The starting design was a helical minibinder of 70 residues, set against the mitochondrial inner membrane protein Mpv17 from Glossina.

Target sequence: MCNIMPKPKPCSIKSCLRPLITSGVHTGIIMTLGDFFAQTYWEKKDWDQIDLKRSLKFGAIGFVYGGPVIAFWNSMVRSAVPRRAPFFEKVIYRVVTTQVYLAPALNYGILGLSGAVKNETISKESFEKGLNYFVEVMEKNYMVWPITHALTTIIFPSTNYVKFVVLSAISIFWASYLSTTLMQ

Starting design: MTKEEYEDILDNLDMEEEIYVDYFINEAGGDDKFFELLQKYGKSVSEVLEEIEDPDFTNMAYIYDLSQQI

Computed backbone of the complex, before any changes:
């Protein structure tokens, strides 16, 4: 009897929701700024031509889908990694599983939702139009993100404000690539 | 407190508690260092979590967590 696993800890709305909302806000800001940067620098729109509604739509996908998915993933990886494993093995496990599982899931959902939002229709056809880019986006993902993780780990072995700013900036450039591909 | 008891407590944290504990572990210099500090000061993980009142600490813990995301 005493060896039976206790009930799961109660998840108050504040204790579970705050991490999801915080990650959602962060990702939403990144994707909004990414689209704004795409319109100004890659698509070379004059400021009269900038479609802020497009930027907010892209950011909404980040808030509702991208951020929460990332937050759940981080919690799952935390639970899966043996606590006694060497630091290096923990880092490799997190990077590999993230690129094998999270990256495809994020890109799949962002591409599909971008298709639906761009075409203003929630349909199988609109979602599938976004997914036409999946293989291309995954190829670019694997060119960019493993290198980014390796370099940031070498340069910033400890987490700090600078690492956070650098990774956020890189994420804005990645989001800019996605929005130029998907939202034009 | 044994290492096993410490590990059992960490496995039962909710999402927000995980964020705070991960930040404590990072600031201590690793899992073993944090455990040593808890034993040195005679504190449990629960006591440390209950003592958090500083908004600068909670904000830094969330920034730390976000920097672990892709």

The binder's first helix paired acidic side chains with target Arg83 and Arg84, and its second lay across Pro19, Ser75 and Arg78. Its fifth helix met target His26, Tyr161 and Phe164, and its tail reached Trp145 and His149. Every structure and effect reported here came from computational prediction, not measurement.

The first variant changed binder Gln69 to Pro, removing a tail side chain that hydrogen-bonded to target Ser23 and touched target Ile70 and Asn74. Under this replacement, predicted affinity rose sharply, and it was kept. The proline lay against target Arg94, Val95 and His149, where its rigid, nonpolar ring probably steadied the tail.

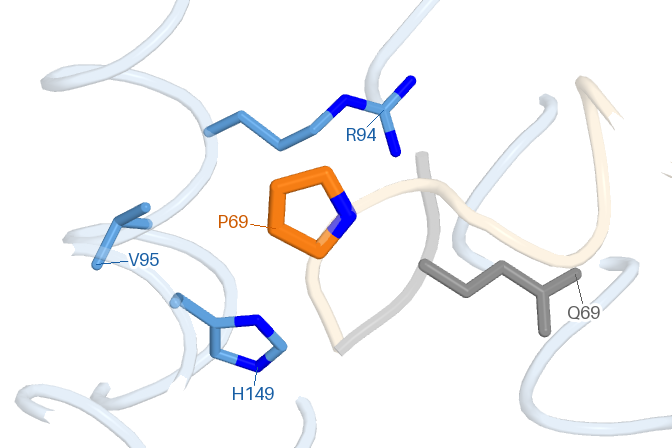
Gln69 to Pro near target Arg94, Val95 and His149, with the old binder laid onto the new pose, the old side chain gray, the new orange and target residues blue. Dashes in these pictures mark polar contacts in a single prediction; only those that persist from model to model count as bonds in the text.

Met60 to Lys altered a residue of the binder's fifth helix that rested on target Tyr161. With lysine, the modelled binder held the target less firmly than the best design so far, so methionine stayed. Lysine found no lasting partner, which suggested that the aromatic surface preferred an uncharged, hydrophobic neighbor.

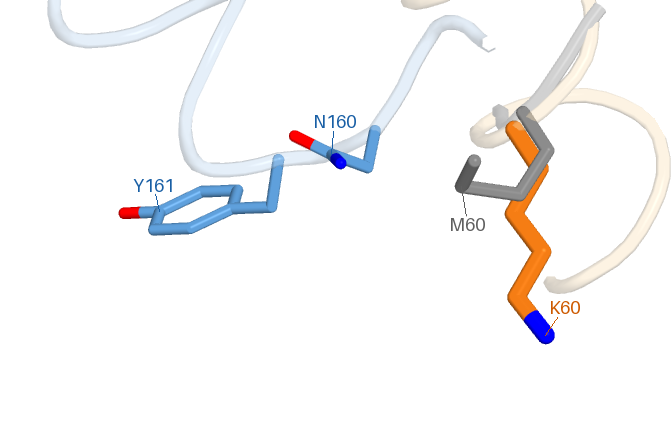
Met60 to Lys, with target Asn160 and Tyr161.

Binder Glu16 to Trp replaced an acid that formed a salt bridge with target Arg18 and touched Ser15 and Pro19. Predicted binding was far worse than that of the best design so far, and the variant was dropped. No reliable pose emerged, leaving the lost charge pair and the added bulk as possible causes only.

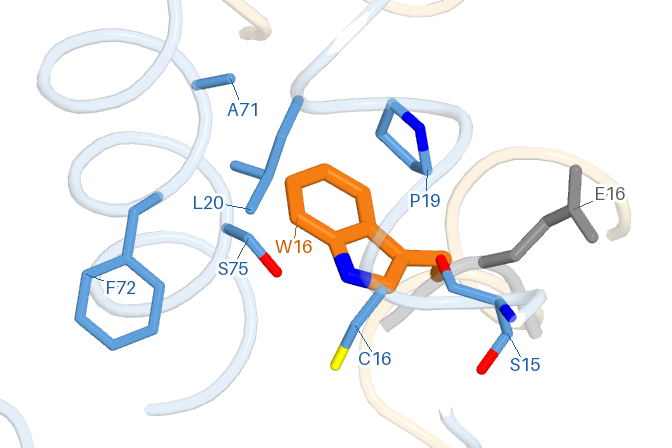
Glu16 to Trp, with target residues including Ser15, Pro19 and Leu20.

Glu5 to Lys reversed a charge in the binder's first helix, at a position without a steady partner. Recognition of the target was expected to continue essentially unaltered, and the replacement was not adopted. Lysine only grazed target Ile4, consistent with a position outside the main interface.

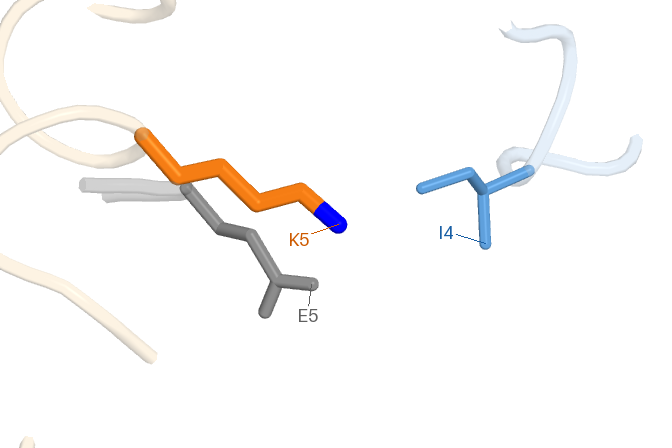
Glu5 to Lys, with target Ile4.

In the binder's tail, Gln68 to Asp changed a residue that leaned on target Arg94. Next to the best design so far, this variant was predicted to bind far worse and was discarded. Aspartate formed a salt bridge with Arg94, while the bridge from binder Asp11 to target Arg83 disappeared. A complementary charge apparently could not substitute for glutamine's reach and neutral amide.

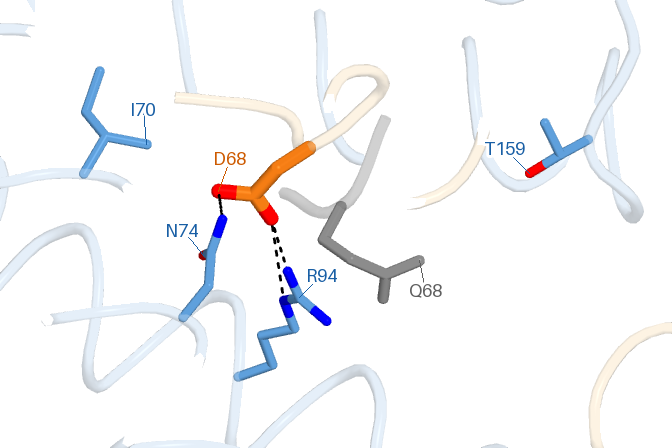
Gln68 to Asp, with target Ile70, Asn74, Arg94 and Thr159.

Binder Glu18 to Gln neutralized a residue that hydrogen-bonded to target Ser75 and formed a salt bridge with Arg78. Set against the best design so far, the variant bound tighter in the prediction and was carried forward. Glutamine kept the hydrogen bond and nestled against Ser75 as the pose shifted. Binder Asp31 now paired with target Lys90, and binder Asp65 hydrogen-bonded to target Asn74, gains that may have outweighed the lost bridge.

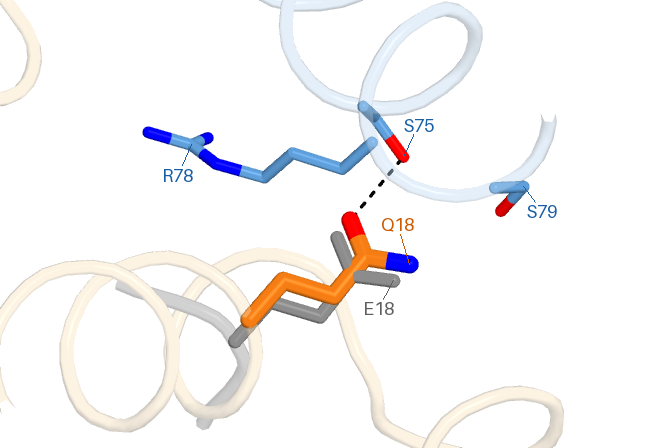
Glu18 to Gln, with target Ser75, Arg78 and Ser79.

Gln39 to Glu added a charge to the binder's third helix, where glutamine made no lasting target contact. Under this replacement, computed affinity held about steady, and glutamine was retained. Glutamate also lacked a partner, probably lying too far from the target to matter.

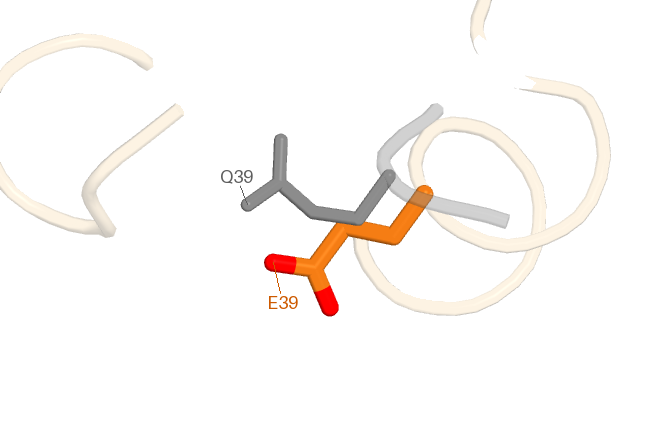
Gln39 to Glu, with no target residue near enough to draw.

Binder Ile63 to Phe enlarged a side chain seated against target Tyr161 and Phe164. With phenylalanine, the binder was predicted to hold the target far less firmly, so isoleucine remained. The ring touched only Phe164, and the binder's recently gained links to target Lys90 and Asn74 vanished. This aromatic patch seemed to suit a compact, branched group better than another ring.

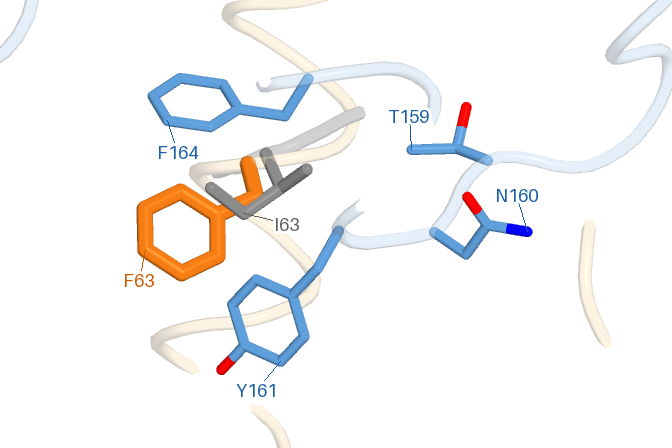
Ile63 to Phe, with target Thr159, Asn160, Tyr161 and Phe164.

Binder Lys3 to Glu reversed the charge of a residue that just brushed target Arg84. Predicted binding after the replacement was better than that of the best design so far, and the variant took its place. Glutamate formed a salt bridge with Arg84, the pose shifted, and binder Glu7 switched from target Arg84 to Arg83. Exchanging repulsion for attraction beside these arginines was the likely benefit.

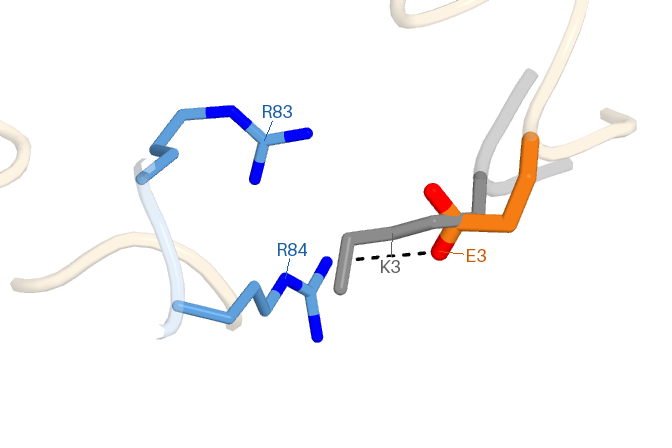
Lys3 to Glu, with target Arg83 and Arg84.

Binder Gln68 to Ile removed an amide that by then both touched target Arg94 and hydrogen-bonded to it. Recognition was expected to deteriorate severely, and the replacement was rejected. Isoleucine preserved the contact but not the hydrogen bond, and binder Desp22's bridge to that arginine broke. Together with the aspartate result, this pointed to a need for a long, neutral, polar side chain.

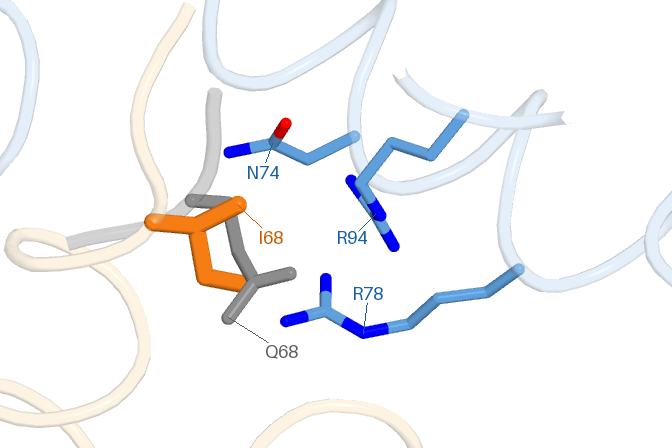
Gln68 to Ile, with target Asn74, Arg78 and Arg94.

Binder Ser67 to Gln lengthened a residue that scarcely reached target Phe164 and Leu167. Next to the best design so far, the modelled variant bound far worse, and serine stayed. Glutamine pressed against both and against target Lys163, but binder Met15 lost target Cys16, Ala71 and Phe72. Extra bulk here may have levered another part of the interface away.

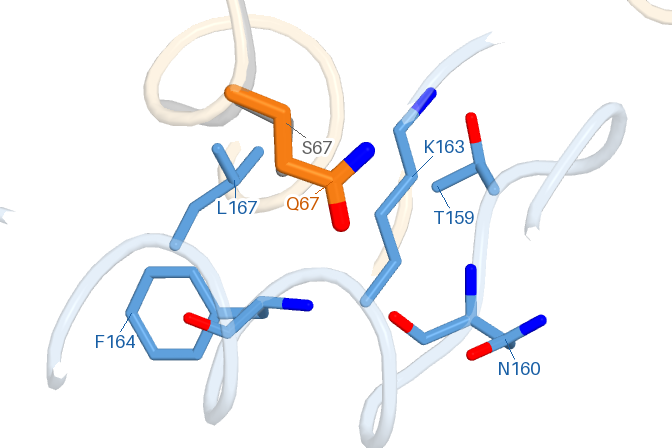
Ser67 to Gln, with target residues including Lys163, Phe164 and Leu167.

Binder Tyr6 to Phe took the hydroxyl from a ring lying against target Arg83. Compared with the best design so far, the variant was predicted to bind more weakly and was set aside. Phenylalanine made no stable contact, and binder Glu27 lost its hydrogen bond to target Thr159. The hydroxyl may have helped position the ring, although the contacts did not show how.

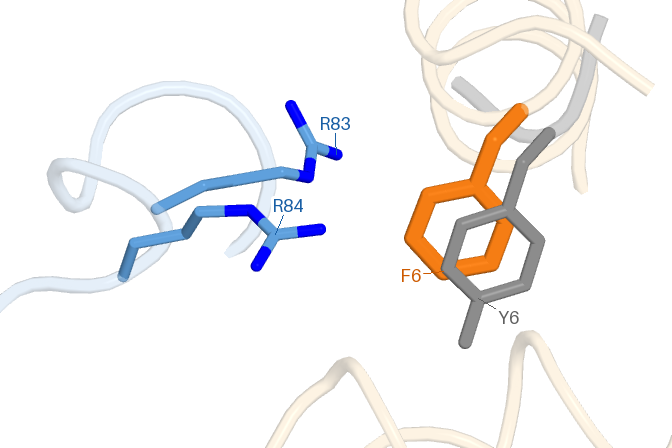
Tyr6 to Phe, with target Arg83 and Arg84.

Asp14 to Glu extended a binder loop residue that touched target Ser15. Under this replacement, predicted affinity stayed about level, and aspartate was kept. Glutamate reached target Pro10 and hydrogen-bonded to Ser15, gains perhaps offset by the cost of ordering a more flexible side chain.

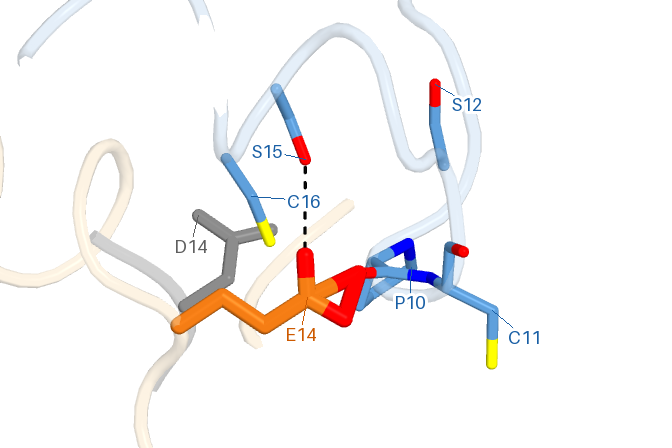
Asp14 to Glu, with target residues including Pro10 and Ser15.

Binder Leu66 to Phe introduced a ring where leucine sat among target Ser23, His26 and Phe164. With it, the modelled binder held the target much less firmly, and leucine was retained. The ring lay instead against target Ile70 and Ala71 in a shifted pose, suggesting that it did not fit the space leucine had filled.

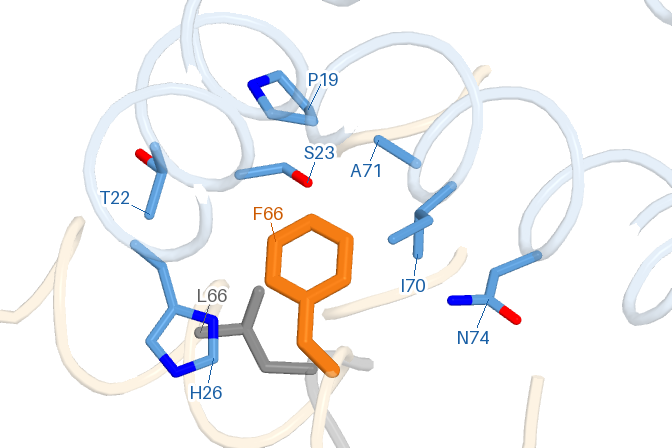
Leu66 to Phe, with target residues including Ser23, His26, Ile70 and Ala71.

Binder Tyr64 to Glu put an acid in place of a ring resting on target Thr159. Computed binding was worse than that of the best design so far, so tyrosine stayed. Glutamate still touched Thr159, but salt bridges from binder Glu7 and Asp22 to target Arg83 and Arg94 were lost. A broad, uncharged ring probably covered the threonine better.

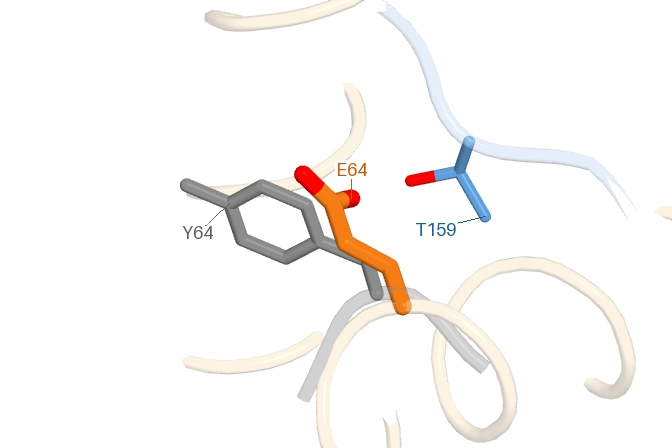
Tyr64 to Glu, with target Thr159.

The best design overall combined Gln69 to Pro, Glu18 to Gln and Lys3 to Glu. Its interface was modelled confidently, and it was predicted to bind far better than the starting design.

Final design: MTEEEYEDILDNLDMEEQIYVDYFINEAGGDDKFFELLQKYGKSVSEVLEEIEDPDFTNMAYIYDLSQPI

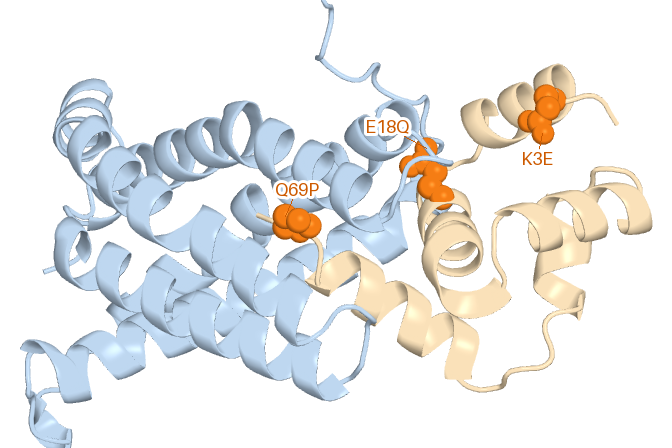
The final complex, with the target pale blue, the binder pale orange and the side chains that differ from the start as orange spheres.

The predictions favored a binder that met the target's arginines with well-placed acids: Glu3 at Arg84, Glu7 at Arg83 and Glu16 at Arg18. Salt bridges were not always preferable, since neutral, hydrogen-bonding glutamine did better at binder positions 18 and 68. Proline at binder position 69, against target Arg94, Val95 and His149, gave the largest predicted gain. The surface around target Tyr161 and Phe164 favored the binder's nonpolar Met60, Ile63 and Leu66 beside a small Ser67, and tyrosine was preferred at binder positions 6 and 64. Binder Met15, never varied, covered the hydrophobic patch around target Pro19 and Phe72.

The predictions disfavored bulkier side chains at binder positions 16, 63, 66 and 67 and the charges tried at 60, 64 and 68, while the replacements at 5, 14 and 39 made little difference.